# Side-chain substitutions in a minibinder against UDP-glucuronic acid decarboxylase 1

The surface of UDP-glucuronic acid decarboxylase 1 covered by this 88-residue minibinder consisted mainly of two helical stretches and nearby loops. It combined aliphatic and aromatic side chains with charged and polar groups. All structures and binding effects described here were predicted in silico, not measured.

Target sequence: MAATSGFVPKEIIAIPPDGLKPAKKRILVTGGGGFIGSHMIDFLMQLGHEVICMDNFFCGDKANIARWLGNPRFELVRHDVTQEVICLLTIYHLACPASPVHYQHNAIKTLKTNVIGTLNMCGIAKRTGARLLLASTSEVYGDPEEHPQKETYLGNVNCIGTRSCYDEGRWGKRAAEALCMDYHRQHGVDVRIARIFNTYGPRMMFHDGRVVSNFLVQALRGDKITVYGDGTQTRSFCFVSDLVLGLYRLMECETTIGPVNLGNQNEFTVGQLANMVRDLAAVTEEGPKLEIEYRTLPQDDPRRRQPDITQAQKHLNGWEAKIPLKEGLEVTYRDFKKRAEGDESALYCLHQKEARELCD

Starting binder sequence: SSPAEPAAAIDAEFLRWASGDGDDGDDVDSFNPEAKEIVSLPPDEAIAALLETDNDDDPDVTRAVKIVFRRFGSIQALVDAFRRWFER

Backbone model:
């Protein structure tokens, strides 16, 4: 049994650097029940802050924050309770719109949710004087022809009718960035804008359409690992603990308001990722290596995005992604396996997630 | 080389997105009453109707909203309208 009182937090991976002792603040985290948001809460709670989690749990999971429930420094509030946030010093606006997989045909709702959410947070920041961090996305770069993407790159005006033109999150986040900058320029709201690149780690949704989660779910099912295309396409993957440190440093930064790219410069081919997951599964399960199956699908090639992190290095105390992919995948695999032990059906069907929403 | 050139390219891409499946061939006369009203309103009132509707999933409303977005011509003009609505 642990030597501390009652509940002992397990598998907190977003750990503040030694010696970091900021003055206590009262901090709002929107989307705090989600993937990135729950790790941000873990980080801030360890620093001694008072933390308010605002989440409607459409994409989030109460299990992600359960360790903090009952802590006198932690409060969970509904999305619609704004009057209770009077003495707020910082806002991490990490709320993500509905998953593109679930609401792919609902582009207007996605854009509207981003706009209204951002307006509400800007309004709170204006009234309280709080600093507001917006979690924007590398999807604002579109299907870039320039690699790596610098924050000055405005994006690619892409081909008519391509899959890159379907990205409703891109337009929602571009509008959110513009709103934050308007409030900064017109009303003096203190803002920070992070452009978050592909991030992975514990608490990812099993069926978020991302290659890491797809491969891990396949491996846990004992299925063939499916690579679409020839596997030579590259991706970069930032482990969530590195991202959370970057978000924290940007919030504390006095030398830029952003946008600042937060992501991993290093790239891997999708084939390399498949091999890593196959090998990890074989070792972890003490079994034979799973097959890797290559499938040819036209126009199913995910967009390559690779951050230039010069601004993050310059302004965020030399920030860079440090966790090697192999180590991050081991941690993520264990998390997926533990979560699947509670509900094996979650590995197999998106329909099960929709039915689960109705039962919650 | 001018900053305006990249901004114009982004706005053109936005307008293509807003024109996606519902290009100038949309038959507004076939829209349901709410969607017809949204399209008929002055720009700022159309934005208010958009932000206040509960019928985001309605295909006619979705098409009407994209027609409204195209009328602003740029992301910044649209964002300005959202901000005006919020600050009323």

Each design was made from, and compared with, the working design, meaning the best-ranked binder up to that point. All substitutions were in the binder.

## Ile75→Phe

Ile75, in the binder's fifth helix, rested against target Trp171. With phenylalanine there, predicted affinity rose sharply, and this became the working design.

The ring kept the Trp171 contact and also reached target Arg174 and Ala175. Elsewhere, binder Phe82 met target Ala175 and binder Trp85 met target Ile116. The larger, flat side chain probably filled space along the target helix that isoleucine had left open.

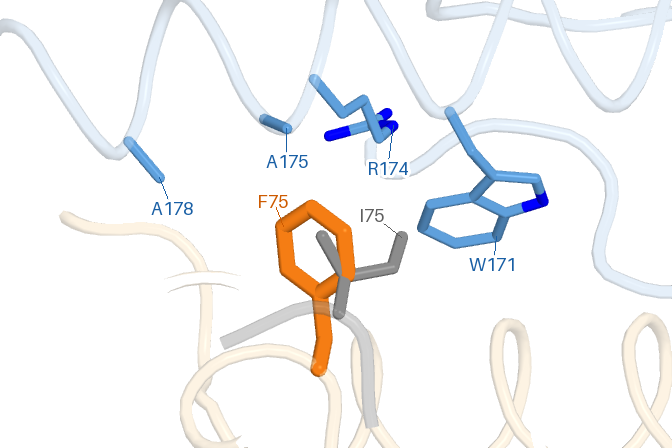
Ile75→Phe, with the old side chain in gray, the new one in orange, and target Trp171, Arg174, Ala175 and Ala178 in blue. The close-ups each come from a single predicted structure, whose polar contacts are dashed; the text follows the consensus of the predictions, so the two can differ.

## Asp56→Ser

Asp56, in a binder loop, touched target Ile108 and formed a salt bridge with Lys112. The serine design ranked about level with the working design and was not kept.

Serine lay against target Ile108 and Lys109, while neighboring binder Asp57 gained a hydrogen bond to target Asn106. Either the lost salt bridge was worth little, or the new contacts made up for it.

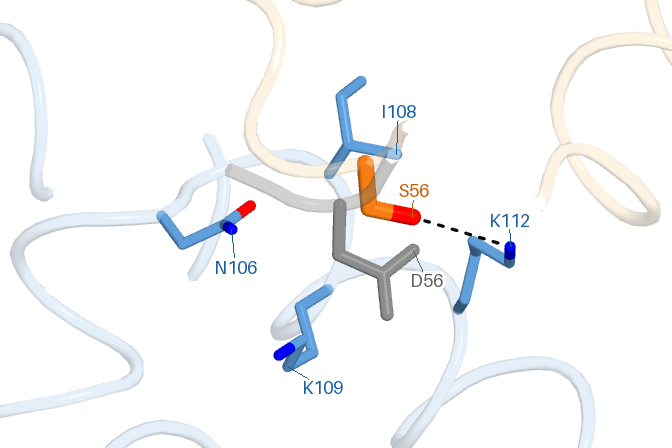
Asp56→Ser beside target Asn106, Ile108, Lys109 and Lys112.

## Asp80→Asn

In the fifth helix, Asp80 placed a negative charge close to that of target Asp182. Swapping in the neutral amide left predicted affinity essentially unchanged, so aspartate stayed.

Asn80 only grazed Asp182, and binder Arg83 gained a hydrogen bond to target Gln186. The repulsion may have been mild to begin with, perhaps softened by water and by the positive charge of Arg83.

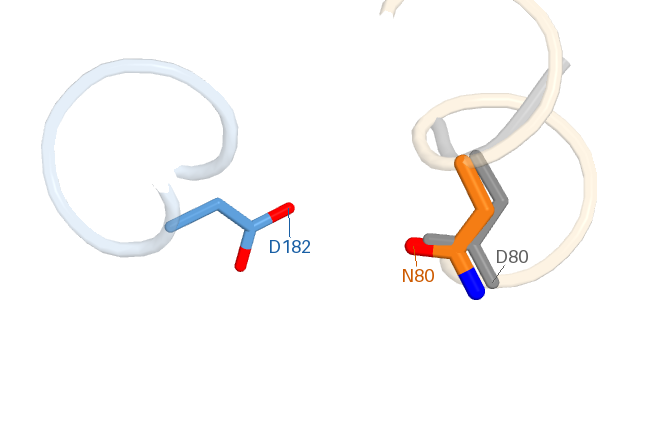
Asp80→Asn near target Asp182.

## Phe86→Arg

Phe86, near the end of the fifth helix, lay against target Leu119 and Asn120. Arginine was computed to be roughly neutral and was not carried forward.

It still touched Leu119 and added a hydrogen bond to that residue's backbone, but lost Asn120. Arginine's long aliphatic stem and polar tip may together have compensated for the missing ring.

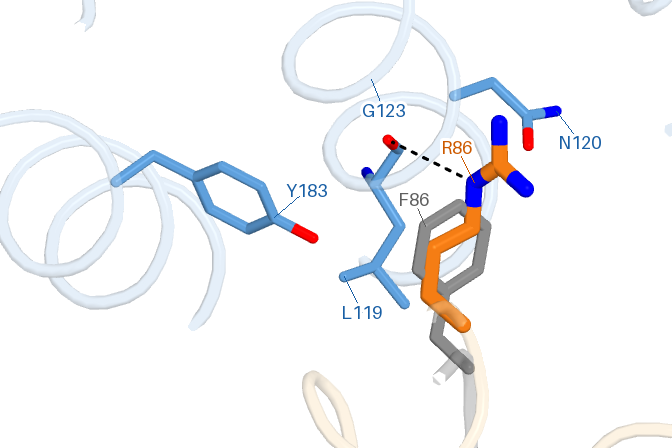
Phe86→Arg with target Leu119, Asn120, Gly123 and Tyr183.

## Pro6→Arg/Thr62→Gln

Pro6, in the first helix, contacted target Leu154, while Thr62, in the fourth, only brushed target Ala107 and Ile108. The double substitution gave a better predicted binder, which became the working design.

Arg6 remained against Leu154. Gln62 reached target Asn106 and hydrogen-bonded to the backbone of Ala107. Binder Asp57 also gained a hydrogen bond to Asn106 and a salt bridge with target Lys109, and binder Leu50 met Ile108. Glutamine's longer reach was a plausible cause, but neither substitution was tested alone, so the credit could not be assigned.

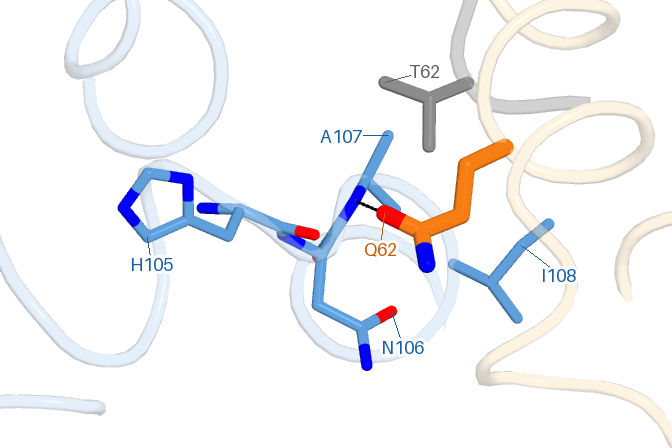
Thr62→Gln alongside target His105, Asn106, Ala107 and Ile108.

## Leu50→Lys

Leu50, in the third helix, leaned on target Ile108. Predicted affinity fell steeply with lysine, and the substitution was dropped.

Lys50 still touched Ile108, although binder Val61 no longer did. That small change hardly explained so large a loss. One possibility was the cost of placing a positive charge against a hydrophobic patch and near target Lys112.

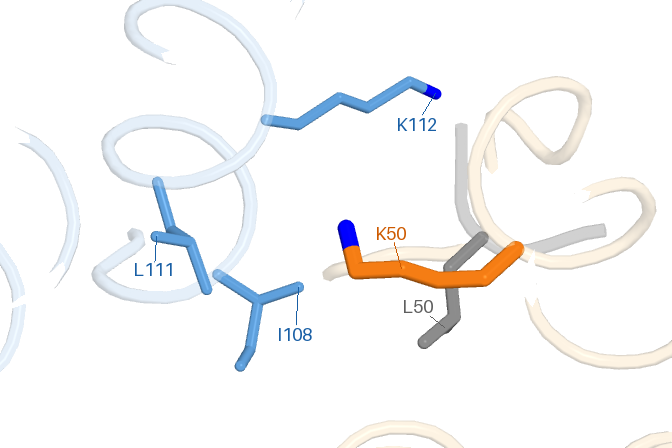
Leu50→Lys facing target Ile108, Leu111 and Lys112.

## Leu50→Trp

The same leucine, with its contact to target Ile108, was next replaced by tryptophan. This design ranked better and took over as the working design.

The indole spread across target Ile108, Leu111 and Lys112, and the residue made a backbone hydrogen bond with Lys112. Binder Lys66 gained contact with Ile108, while binder Asp56 and Val61 lost it. Farther away, binder Trp85 met target Leu119, and binder Glu87 hydrogen-bonded to target His187. A broad, uncharged ring probably covered the patch around Ile108 more fully than leucine, without the penalty suspected for lysine.

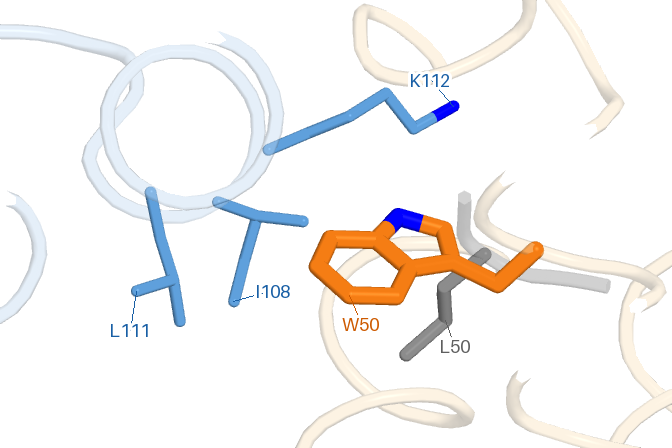
Leu50→Trp facing target Ile108, Leu111 and Lys112.

## Leu51→Trp/Asp56→Tyr

Leu51, in the third helix, touched target Ile116. Loop residue Asp56 now lay against target Lys109 and Lys112, with a salt bridge to the latter and a backbone hydrogen bond to Asn106. Replacing both produced a far poorer predicted binder, and neither substitution was retained.

The variant could not be placed reliably on the target, so its contacts were unknown. Two bulky rings may have crowded the interface, but either alone could have been responsible. The earlier neutral result with serine at position 56 suggested that losing the salt bridge was not the whole cause.

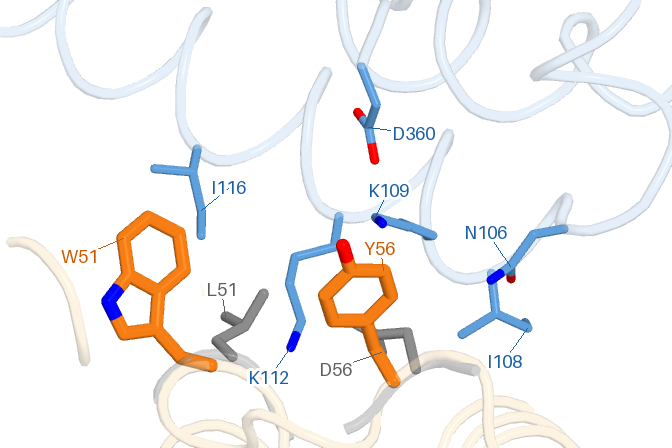
Leu51→Trp/Asp56→Tyr, superimposed on the working design's pose, with target Asn106, Ile108, Lys109, Lys112, Ile116 and Asp360.

## Lys66→Asn

From the fourth helix, Lys66 lay alongside target Ile108. The change to asparagine was computed to be unfavorable, so lysine remained.

Asn66 made only glancing contact with target Ile108 and Arg163, though binder Trp17 gained a backbone hydrogen bond with Arg163. Lysine's methylene chain had probably given Ile108 a nonpolar cover that the short, polar asparagine could not supply.

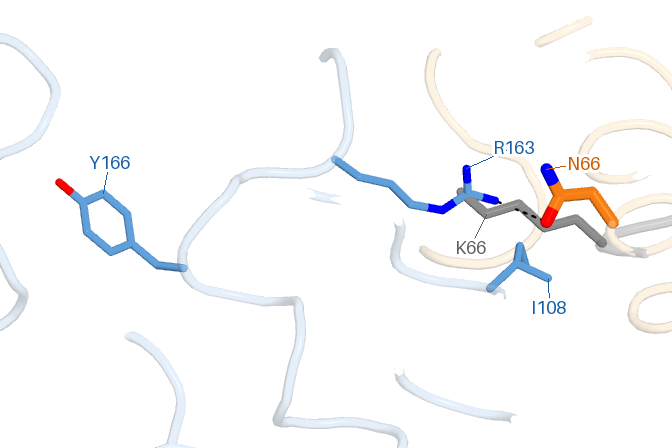
Lys66→Asn with target Ile108, Arg163 and Tyr166.

## Gln76→Arg

Gln76, in the fifth helix, hydrogen-bonded to target Asp182. Arginine made no appreciable difference to predicted affinity, and the working design kept glutamine.

A salt bridge to Asp182 replaced the hydrogen bond, and binder Leu51 picked up a contact with target Lys112. The added attraction may have been offset by the cost of stripping water from the charges and ordering a flexible side chain.

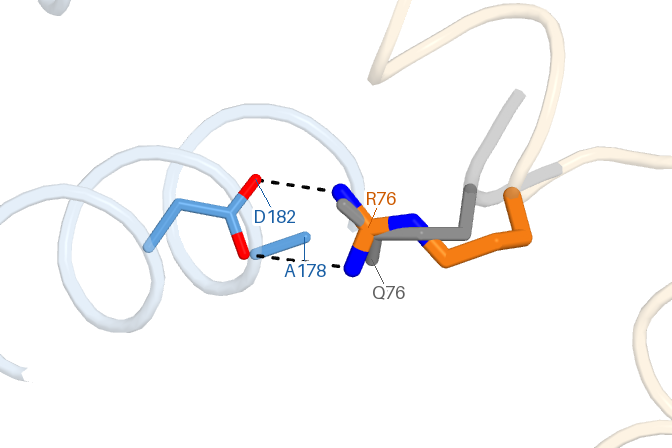
Gln76→Arg near target Ala178 and Asp182.

## Phe86→Met

By this stage, binder Phe86 touched target Gly123 as well as Leu119 and Asn120. The methionine design was a comparable predicted binder and was set aside.

Met86 contacted only Leu119, and binder Glu87 lost its hydrogen bond to target Tyr183. Taken with the arginine result, this suggested that position 86 did not need a ring, and that a long side chain reaching Leu119 was enough.

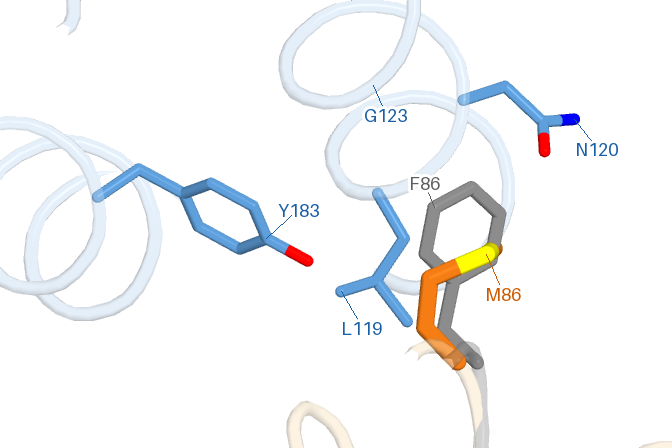
Phe86→Met with target Leu119, Asn120, Gly123 and Tyr183.

## Glu87→Asp

Glu87, near the binder's C terminus, formed hydrogen bonds to target Tyr183 and His187. Predicted affinity held steady when it was shortened to aspartate, and the change was not adopted.

Asp87 kept the bond to Tyr183 but not the one to His187. The lost bond probably contributed little, as is common where water can take a partner's place.

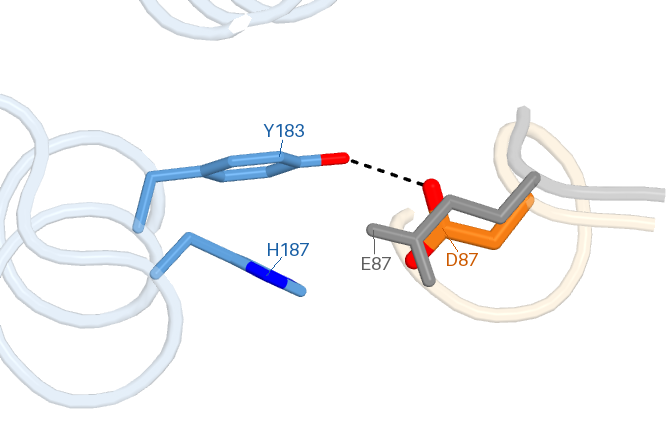
Glu87→Asp beside target Tyr183 and His187.

## Trp50→Tyr

Binder Trp50 covered target Ile108, Leu111 and Lys112 and had a backbone hydrogen bond with Lys112. With tyrosine the design ranked about the same, so tryptophan stayed.

Tyr50 lost Leu111 but preserved the other contacts and added hydrogen bonds to the target backbone at Ile108 and Lys112. These may have balanced its smaller surface. Both aromatic residues thus seemed to suit the position better than leucine, and far better than lysine.

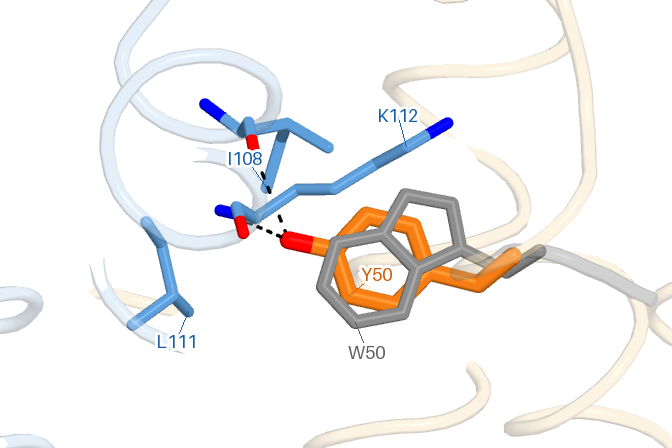
Trp50→Tyr facing target Ile108, Leu111 and Lys112.

## Pro6→Arg/Leu50→Trp/Thr62→Gln/Ile75→Phe

The best design overall carried these four substitutions. It was a far better predicted binder than the starting sequence, and its interface was modelled with confidence.

Final binder sequence: SSPAERAAAIDAEFLRWASGDGDDGDDVDSFNPEAKEIVSLPPDEAIAAWLETDNDDDPDVQRAVKIVFRRFGSFQALVDAFRRWFER

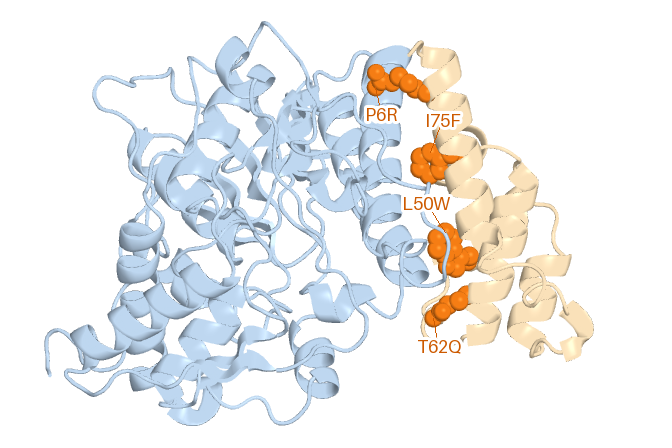
The whole final complex, with the target in pale blue, the binder in pale orange, and the side chains that differ from the start as orange spheres.

The predictions favored aromatic side chains at two binder positions: phenylalanine at 75, against target Trp171, Arg174 and Ala175, and tryptophan or tyrosine at 50, over target Ile108 and Lys112. They also preferred the long lysine to asparagine at 66, and favored Arg6 and Gln62 as a pair.

Other binder residues contributed to the modelled interface but were never varied. Ile10, Phe14 and Trp17 gathered around target Trp171, while binder Val65, Phe69, Val79, Phe82 and Trp85 covered nonpolar parts of the target helices. Binder Glu13 and Arg83 formed salt bridges with target Arg170 and Asp182, respectively.

Polar exchanges at binder positions 56, 76, 80 and 87 made little predicted difference, and position 86 accepted arginine or methionine. The predictions argued against lysine at 50, a short polar residue at 66, and bulky rings introduced together at 51 and 56.